Student: The target is a cytoplasmic protein from Desulfobacterales, with this sequence: MTEPNPASGAEIDFKIDENNLYRDESFTDMKTGAIRRLTPVKADGGDDKSRTELFIGSTQLITPDGPLPLQAMLTANNLGEALKAFPAAMKNAMNDTIEKFKEMREQQRQKGQDDSRIIVPGRG

The starting nanobody is: QVQLVESGGGLVQAGGSLRLSCAASGSTSDLYFRGWYRQAPGKQRELVAAIDNYGNTKYADSVKGRFTLSRDNAKNTVYLQMNSLKPEDTAVYYCNVIDRGGYWGQGTQVTVSS

Modelled complex:
């Protein structure tokens, strides 16, 4: 009888990593978007000022295919700075995403003219 | 799931340079934030540097001006160029995502001798 192959190497480890602990706070105006503040903390929950705090801005664009999330890091050391940086960061992320869509559609148009992959419905 | 693999560590004398690589595979199209972390024996794991999909970066104060993140989208790889290395940079370096869960791999050892 072959031994069962335990999936121990693939088993999910639910242990929280005390050495990478953050207080994760979200600040939102319930309309424009949100800013997440990731504050490093020690295992006892106290602030760990020796590690780097991060600010992440997020919003959604409404497209014909549904909501499209935009996220970018904010150059900020506090919430006030993050609020000031938010509009430009979201505009830059939006513009970059639009440029990537334009490039993707152009590559797809070139490939579609040479190598069509349209599947005719009705085969199954 | 995303698999992240670190490479490029080694032994180097103080003042030297190393370049670490973090290659991603699997479902990678929405990886927004990647970071390099390090952990020396008996110390907490710390974020060394972070990069987003738009090239925005943030560095720990201890490495500013010496370390540079970059990315190669075609290879789905993030690089950490480490210059002017100090013995204090000795640690295991890990690549992971920043704002969601992942597994910590074995990392890549960086040892800086005086």
């Amino acid at each position: 009888m072959t031994e069962p192959n335990p999936a121990s190497g693939a088993e999910i480890d639910f242990k929280i990593d005390e050495n990478n602990l953050y207080r994760d706070e979200s600040f939102t105006d319930m309309k424009t978007g949100a800013i997440r503040r990731l504050t490093p903390v020690k295992a006892d929950g106290g602030d760990d000022k020796s590690r780097t705090e991060l600010f992440i801005g997020s919003t959604q664009l409404i497209t014909p295919d549904g909501p499209l999330p935009l996220q970018a890091m904010l150059t900020a050391n506090n919430l006030g700075e993050a609020l000031k940086a938010f509009p430009a960061a979201m505009k830059n992320a939006m513009n970059d995403t639009i440029e990537k869509f334009k490039e993707m559609r152009e590559q797809q148009r070139q490939k579609g003219q040479d190598d069509s992959r349209i599947i005719v419905p009705g085969r199954g | 799931q995303v698999q992240l693999v670190e490479s490029g560590g080694g032994l180097v004398q103080a003042g030297g340079s190393l370049r670490l690589s973090c290659a991603a595979s699997g479902s990678t199209s929405d990886l927004y934030f990647r970071g390099w972390y390090r952990q020396a024996p008996g110390k907490q794991r710390e974020l060394v540097a972070a990069i987003d999909n738009y090239g925005n970066t943030k560095y720990a104060d201890s490495v500013k001006g010496r370390f540079t993140l970059s990315r190669d989208n075609a290879k789905n790889t993030v690089y950490l160029q480490m210059n002017s290395l100090k013995p204090e940079d000795t640690a295991v370096y890990y690549c992971n995502v920043i704002d969601r869960g992942g597994y910590w791999g074995q990392g890549t050892q960086v040892t800086v001798s005086s």

Tutor: All structures and binding effects discussed here are predicted, not measured.

Student: Numbering sequentially along each chain, the first trial makes the nanobody substitutions Y32L in CDR1 and D52E and Y59S in CDR2. What happens?

Tutor: The calculation strongly disfavors them and finds no reliable binding arrangement. Binder D52 originally hydrogen-bonds to the backbone of target M73, while binder Y32 and Y59 only graze target Q71 and T52. The longer glutamate may misplace that bond, but the three effects cannot be separated.

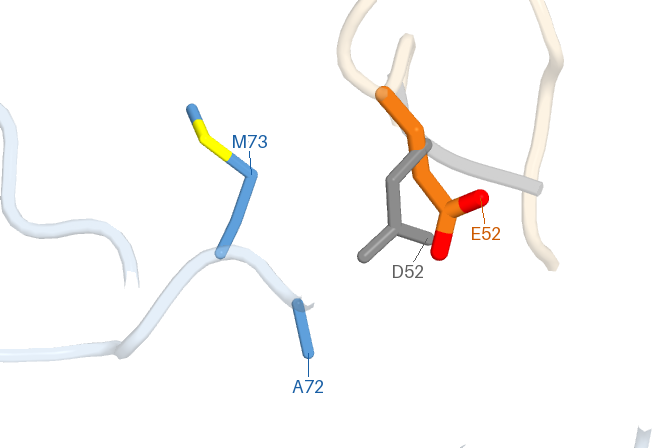
D52E beside target A72 and M73, with the old side chain gray, the new one orange and target residues blue. The close-ups each come from a single predicted structure, whose polar contacts are dashed; some don't hold up in repeat predictions, and the text doesn't count them.

Student: What about L31I, Y32R and R34M, all in CDR1?

Tutor: This variant is predicted to bind more tightly and becomes the running best. The contacts do not explain why. Binder positions 31 and 34 have no lasting target contact before or after, R32 brushes target Q71 as the tyrosine did, and binder W104 loses its packing against target N20.

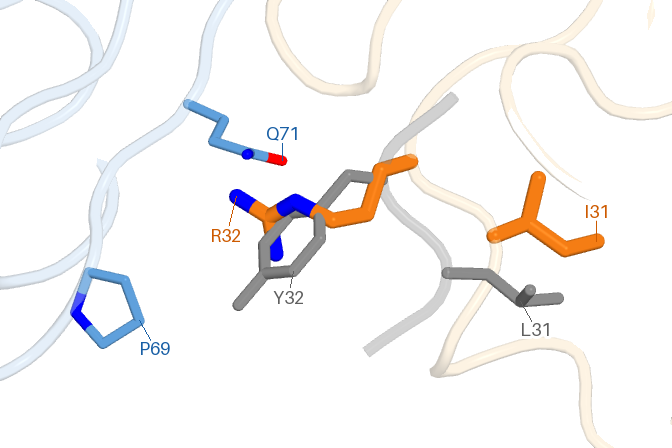
Y32R and L31I, shown with target P69 and Q71.

Student: With those carried forward, how do D52N, Y54W and T57A fare in CDR2?

Tutor: They underperform badly in silico, leaving no trustworthy model of the complex. Beforehand, binder D52 bonds to target M73, binder Y54 rests against target A72, A93 and D96, and the backbone of binder T57 bonds to target T75. Disturbing any of these could account for the result.

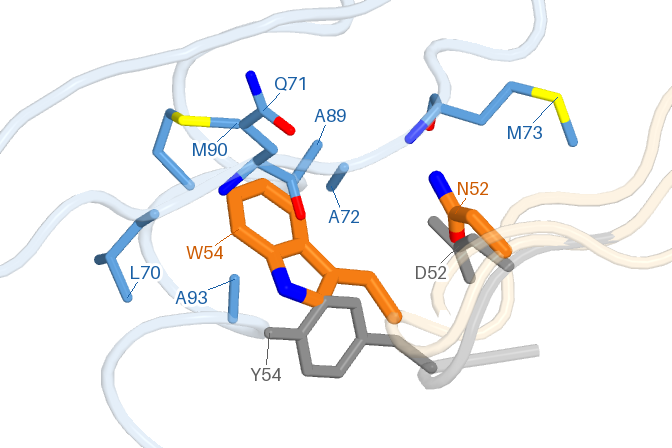
Y54W and D52N laid onto the earlier design's pose, near target A72, M73, M90 and A93.

Student: And G101P, in CDR3?

Tutor: The calculation favors it, so it joins the running best. Neither glycine nor proline keeps a contact with the target here. Elsewhere, binder Q44 and R45 gain packing against target R51 and N20, respectively. Binder D99 trades its salt bridge with target R36 for a hydrogen bond from its own backbone, and binder T57 loses its bond to target T75. Proline restricts the backbone, so it may help by shaping the loop.

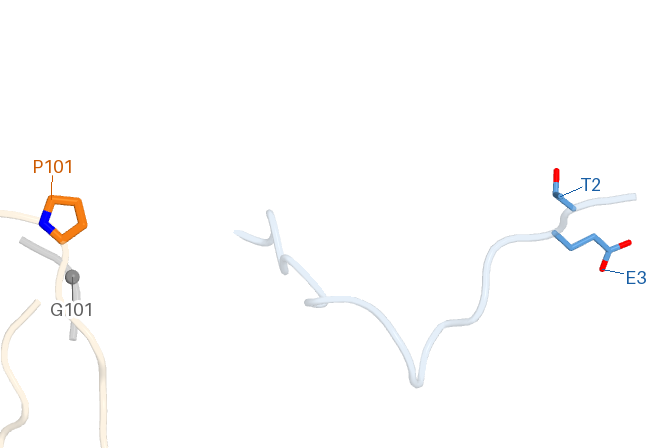
G101P, shown with target T2 and E3.

Student: What does Y54N do in CDR2?

Tutor: It is predicted to bind much more weakly. The tyrosine lies against target A72 and the helix residues A93 and D96, whereas asparagine offers only a hydrogen bond to D96. Binder D99 regains its salt bridge, but framework contacts with target R51 and N19 are lost. A small polar group seems a poor replacement for the ring's broad surface.

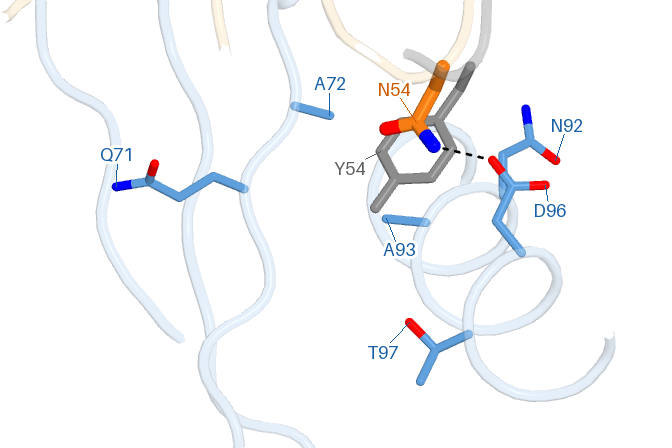
Y54N, with target A72, A93 and D96 among the surrounding residues.

Student: How about Y59R, also in CDR2?

Tutor: It underperforms the running best in silico. The tyrosine's faint contact with target T52 disappears, and arginine finds no steady partner. So small a contact change offers little explanation.

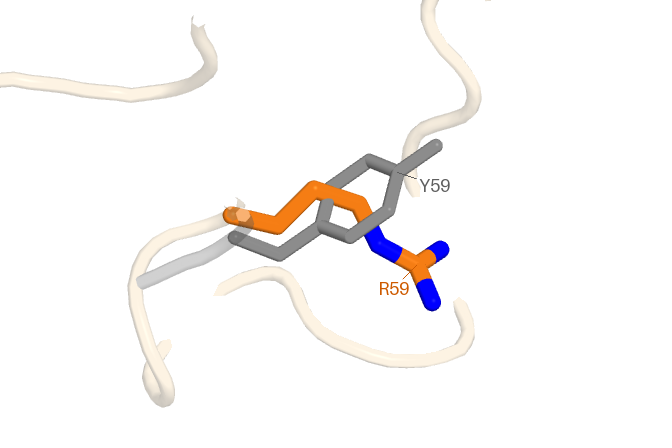
Y59R, with no target residue close enough to be drawn.

Student: What comes of combining F33W in CDR1 with D52G and Y59S in CDR2?

Tutor: The combination is heavily disfavored by the calculation, which cannot place the nanobody with confidence. Binder F33 normally nestles against target I56, Q71, A72 and M73, all on strands. Tryptophan may crowd that patch, and glycine removes the side chain that bonds to target M73, but neither effect is isolated here.

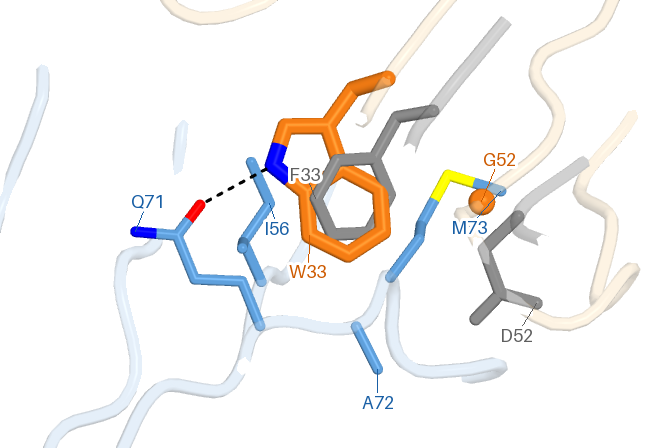
F33W and D52G beside target I56, Q71, A72 and M73.

Student: And D52N by itself?

Tutor: Predicted binding is far weaker, with no dependable bound structure. Asparagine is about the size of aspartate, but it is neutral and swaps an accepting oxygen for a donating amide group. The hydrogen bond to the backbone of target M73 may therefore need the carboxylate. This substitution alone could also account for the earlier result with Y54W and T57A.

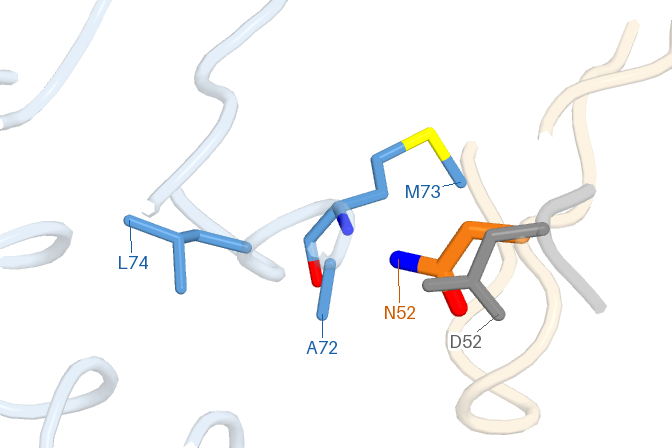
D52N laid onto the earlier design's pose, beside target A72, M73 and L74.

Student: What if Y54W and Y59F in CDR2 accompany I98L in CDR3?

Tutor: That variant underperforms severely in silico, and its position on the target is uncertain. The substitutions preserve aromatic or aliphatic character but alter shape. They might upset binder Y54's fit against the target helix or binder I98's against target L54, though this trial cannot say which.

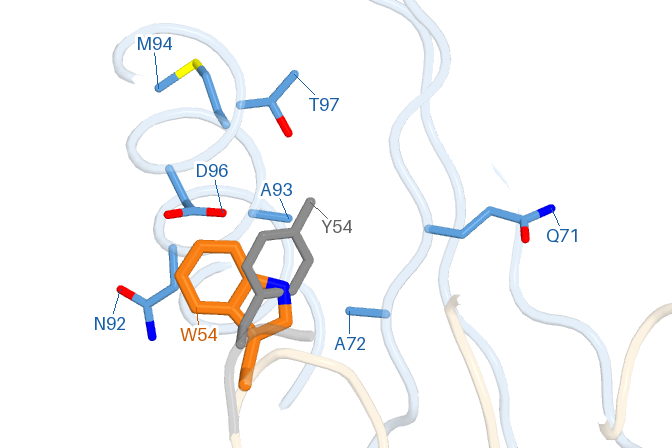
Y54W near target A72, A93, D96 and T97.

Student: How does R32F in CDR1 fare with I98L and D99G in CDR3?

Tutor: The calculation disfavors the set by a wide margin, and the nanobody shifts on the target. Phenylalanine packs against target Q71, as arginine does in the running best. However, leucine hardly reaches target L54, glycine loses the backbone bond to target R36, and framework bonds to target R51 and N19 vanish. A loosened CDR3 is plausible, without clearing R32F.

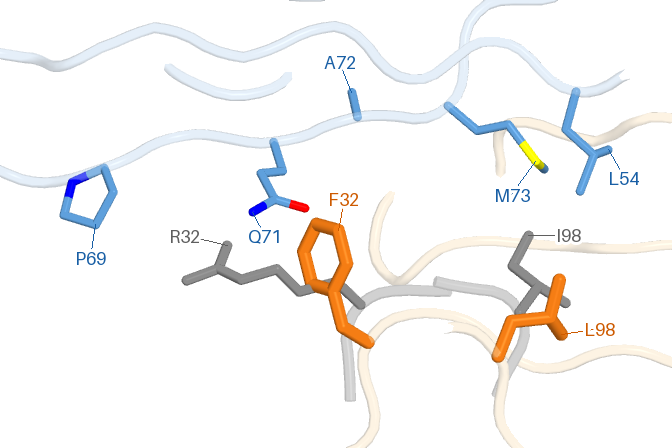
R32F and I98L, shown with target L54, P69, Q71 and M73.

Student: What about D99T alone in CDR3?

Tutor: It is predicted to bind far more weakly. The backbone hydrogen bond to target R36 dwindles to a glancing touch. New bonds form to target M73 and T75, but binder F33 loses its packing with target Q71, and binder I98 with target L54. Aspartate's negative charge may help hold the loop near that arginine even without a steady salt bridge.

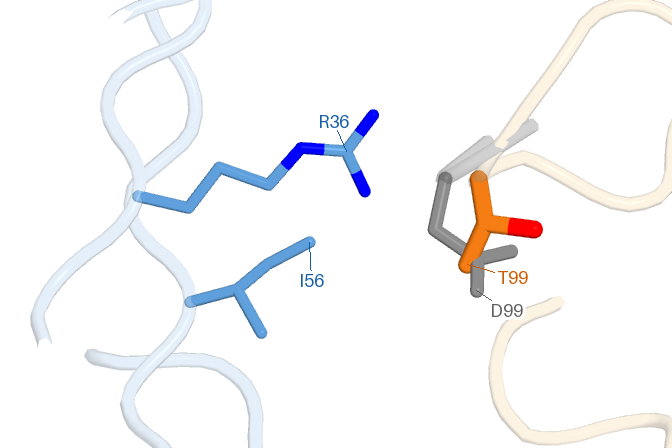
D99T beside target R36 and I56.

Student: And R32G in CDR1?

Tutor: In silico, it greatly underperforms the running best. Glycine has no side chain to replace arginine's packing against target Q71, and binder Q44 also loses its hydrogen bonds to target N19 and R51. Both the missing surface and a more flexible CDR1 could contribute.

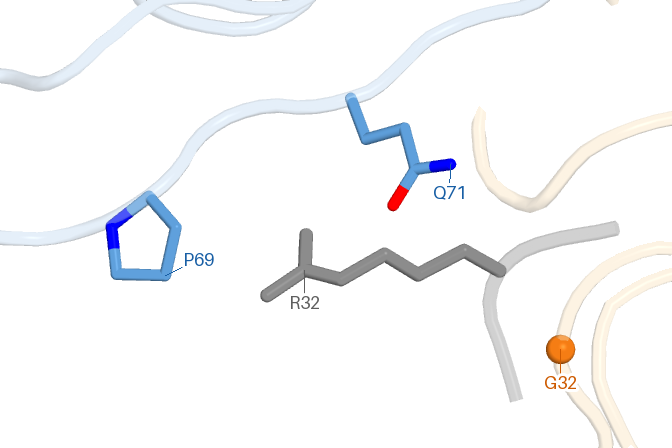
R32G near target P69 and Q71.

Student: What happens with Y59D in CDR2?

Tutor: It is disfavored by the calculation. Aspartate skims target T52 just as tyrosine does, and binder L47 even gains contact with that residue, so the contacts leave the result unexplained. Since both charges fare worse here, the ring may support the nanobody's own structure.

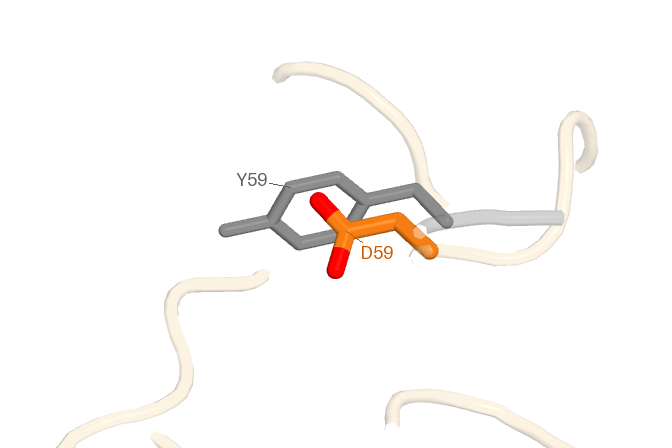
Y59D, with no target residue near enough to appear.

Student: How does I98L do on its own?

Tutor: The variant is expected to bind much more weakly. Isoleucine sits snugly against target L54, while leucine only grazes it, and framework contacts with target R51, N19 and N20 drop away. The two side chains are the same size, so isoleucine's branch nearer the backbone probably matters to the fit.

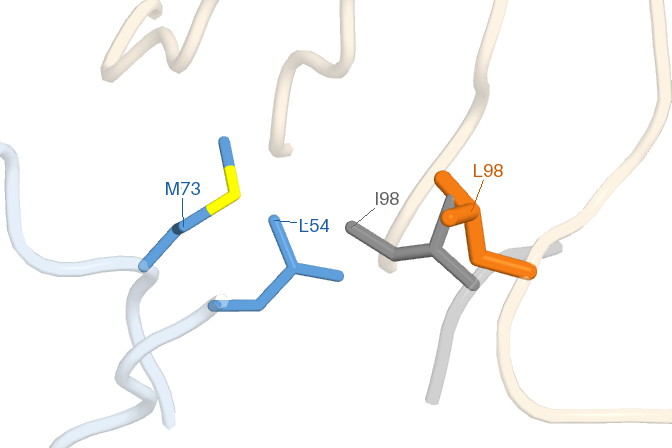
I98L beside target L54 and M73.

Student: What about F33Q in CDR1?

Tutor: The calculation strongly disfavors it and yields no convincing complex. Phenylalanine covers the largely nonpolar patch formed by target I56, Q71, A72 and M73. Flexible, polar glutamine is unlikely to reproduce that flat hydrophobic face.

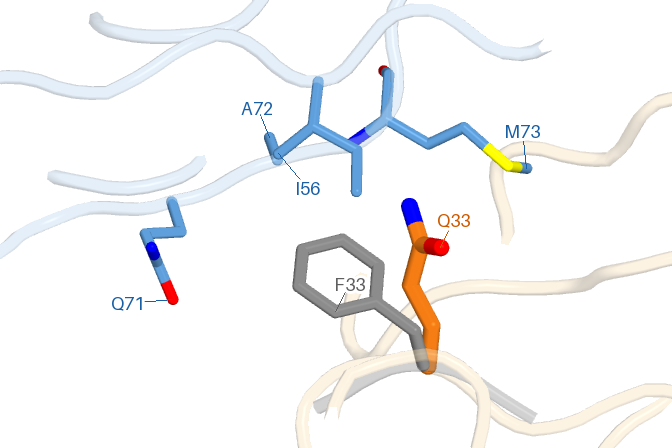
F33Q laid onto the earlier design's pose, with target I56, Q71, A72 and M73.

Student: And D52R and Y59F in CDR2, together with I98V in CDR3?

Tutor: They underperform by a large margin in silico, with no reliable placement. Arginine puts a long, positive side chain where a short, negative one bonds to target M73, and valine shortens the side chain facing target L54. Either could hurt, but no single substitution can be blamed.

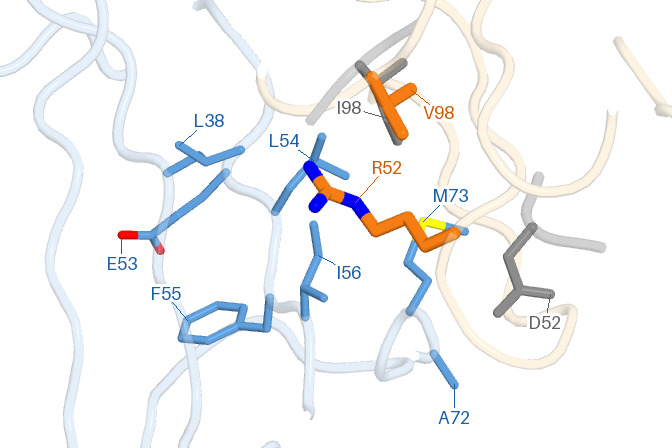
D52R and I98V laid onto the earlier design's pose, near target L54, I56, A72 and M73.

Student: What does N56D do in CDR2?

Tutor: It is predicted to bind far more weakly. Both side chains lie against target M73, so the local contact does not explain it. Binder T57 regains its bond to target T75, while framework bonds to target R51 and N19 are lost. A second negative charge near binder D52 may be unwelcome beside the nonpolar methionine.

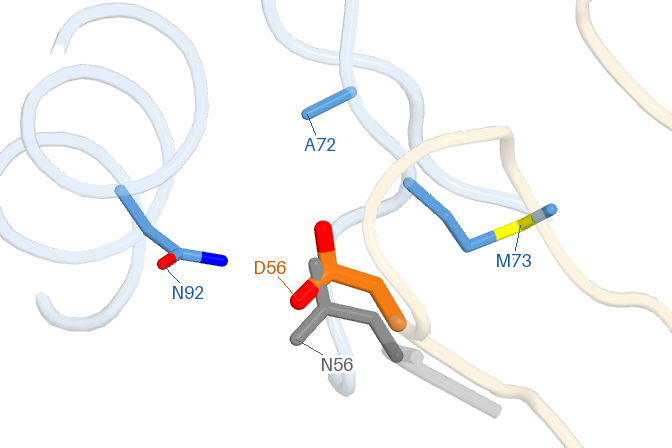
N56D near target A72, M73 and N92.

Student: Which design comes out best overall?

Tutor: The one carrying L31I, Y32R, R34M and G101P. It is predicted to bind much more tightly than the start, with a confidently modelled interface. Its sequence is: QVQLVESGGGLVQAGGSLRLSCAASGSTSDIRFMGWYRQAPGKQRELVAAIDNYGNTKYADSVKGRFTLSRDNAKNTVYLQMNSLKPEDTAVYYCNVIDRPGYWGQGTQVTVSS

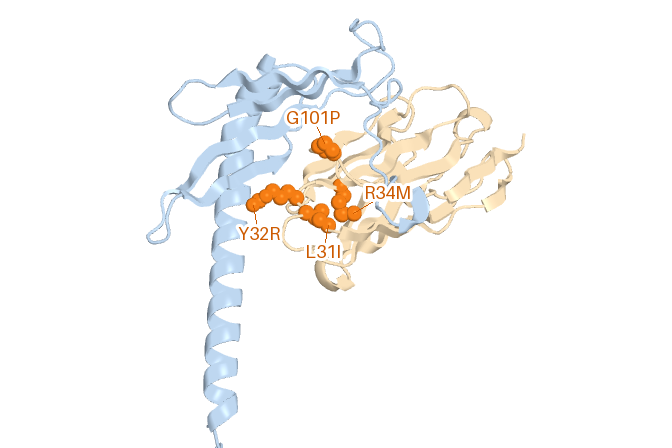
The whole final complex, with the target pale blue, the binder pale orange and side chains that differ from the start as orange spheres.

Student: So what does this target want from a binder?

Tutor: The predictions favor closely fitted packing over the target's strands and neighboring helix. That means phenylalanine at binder 33 against target I56 and M73, tyrosine at binder 54 against target A93 and D96, and isoleucine at binder 98 against target L54. Around target M73, they favor aspartate at binder 52 for the backbone hydrogen bond and neutral asparagine at binder 56.

They also favor keeping binder R32 against target Q71, binder D99 near target R36, and binder Y59 and P101 despite their scant contact. The framework bonds from binder Q44 and R45 to target R51 and N19 seem worth preserving, since several disfavored variants lose them. The changes to avoid, by these predictions, are replacing interface rings with polar groups, altering the charge at binder 52, 56 or 99, stripping binder 32 to glycine, and moving the branch at binder 98.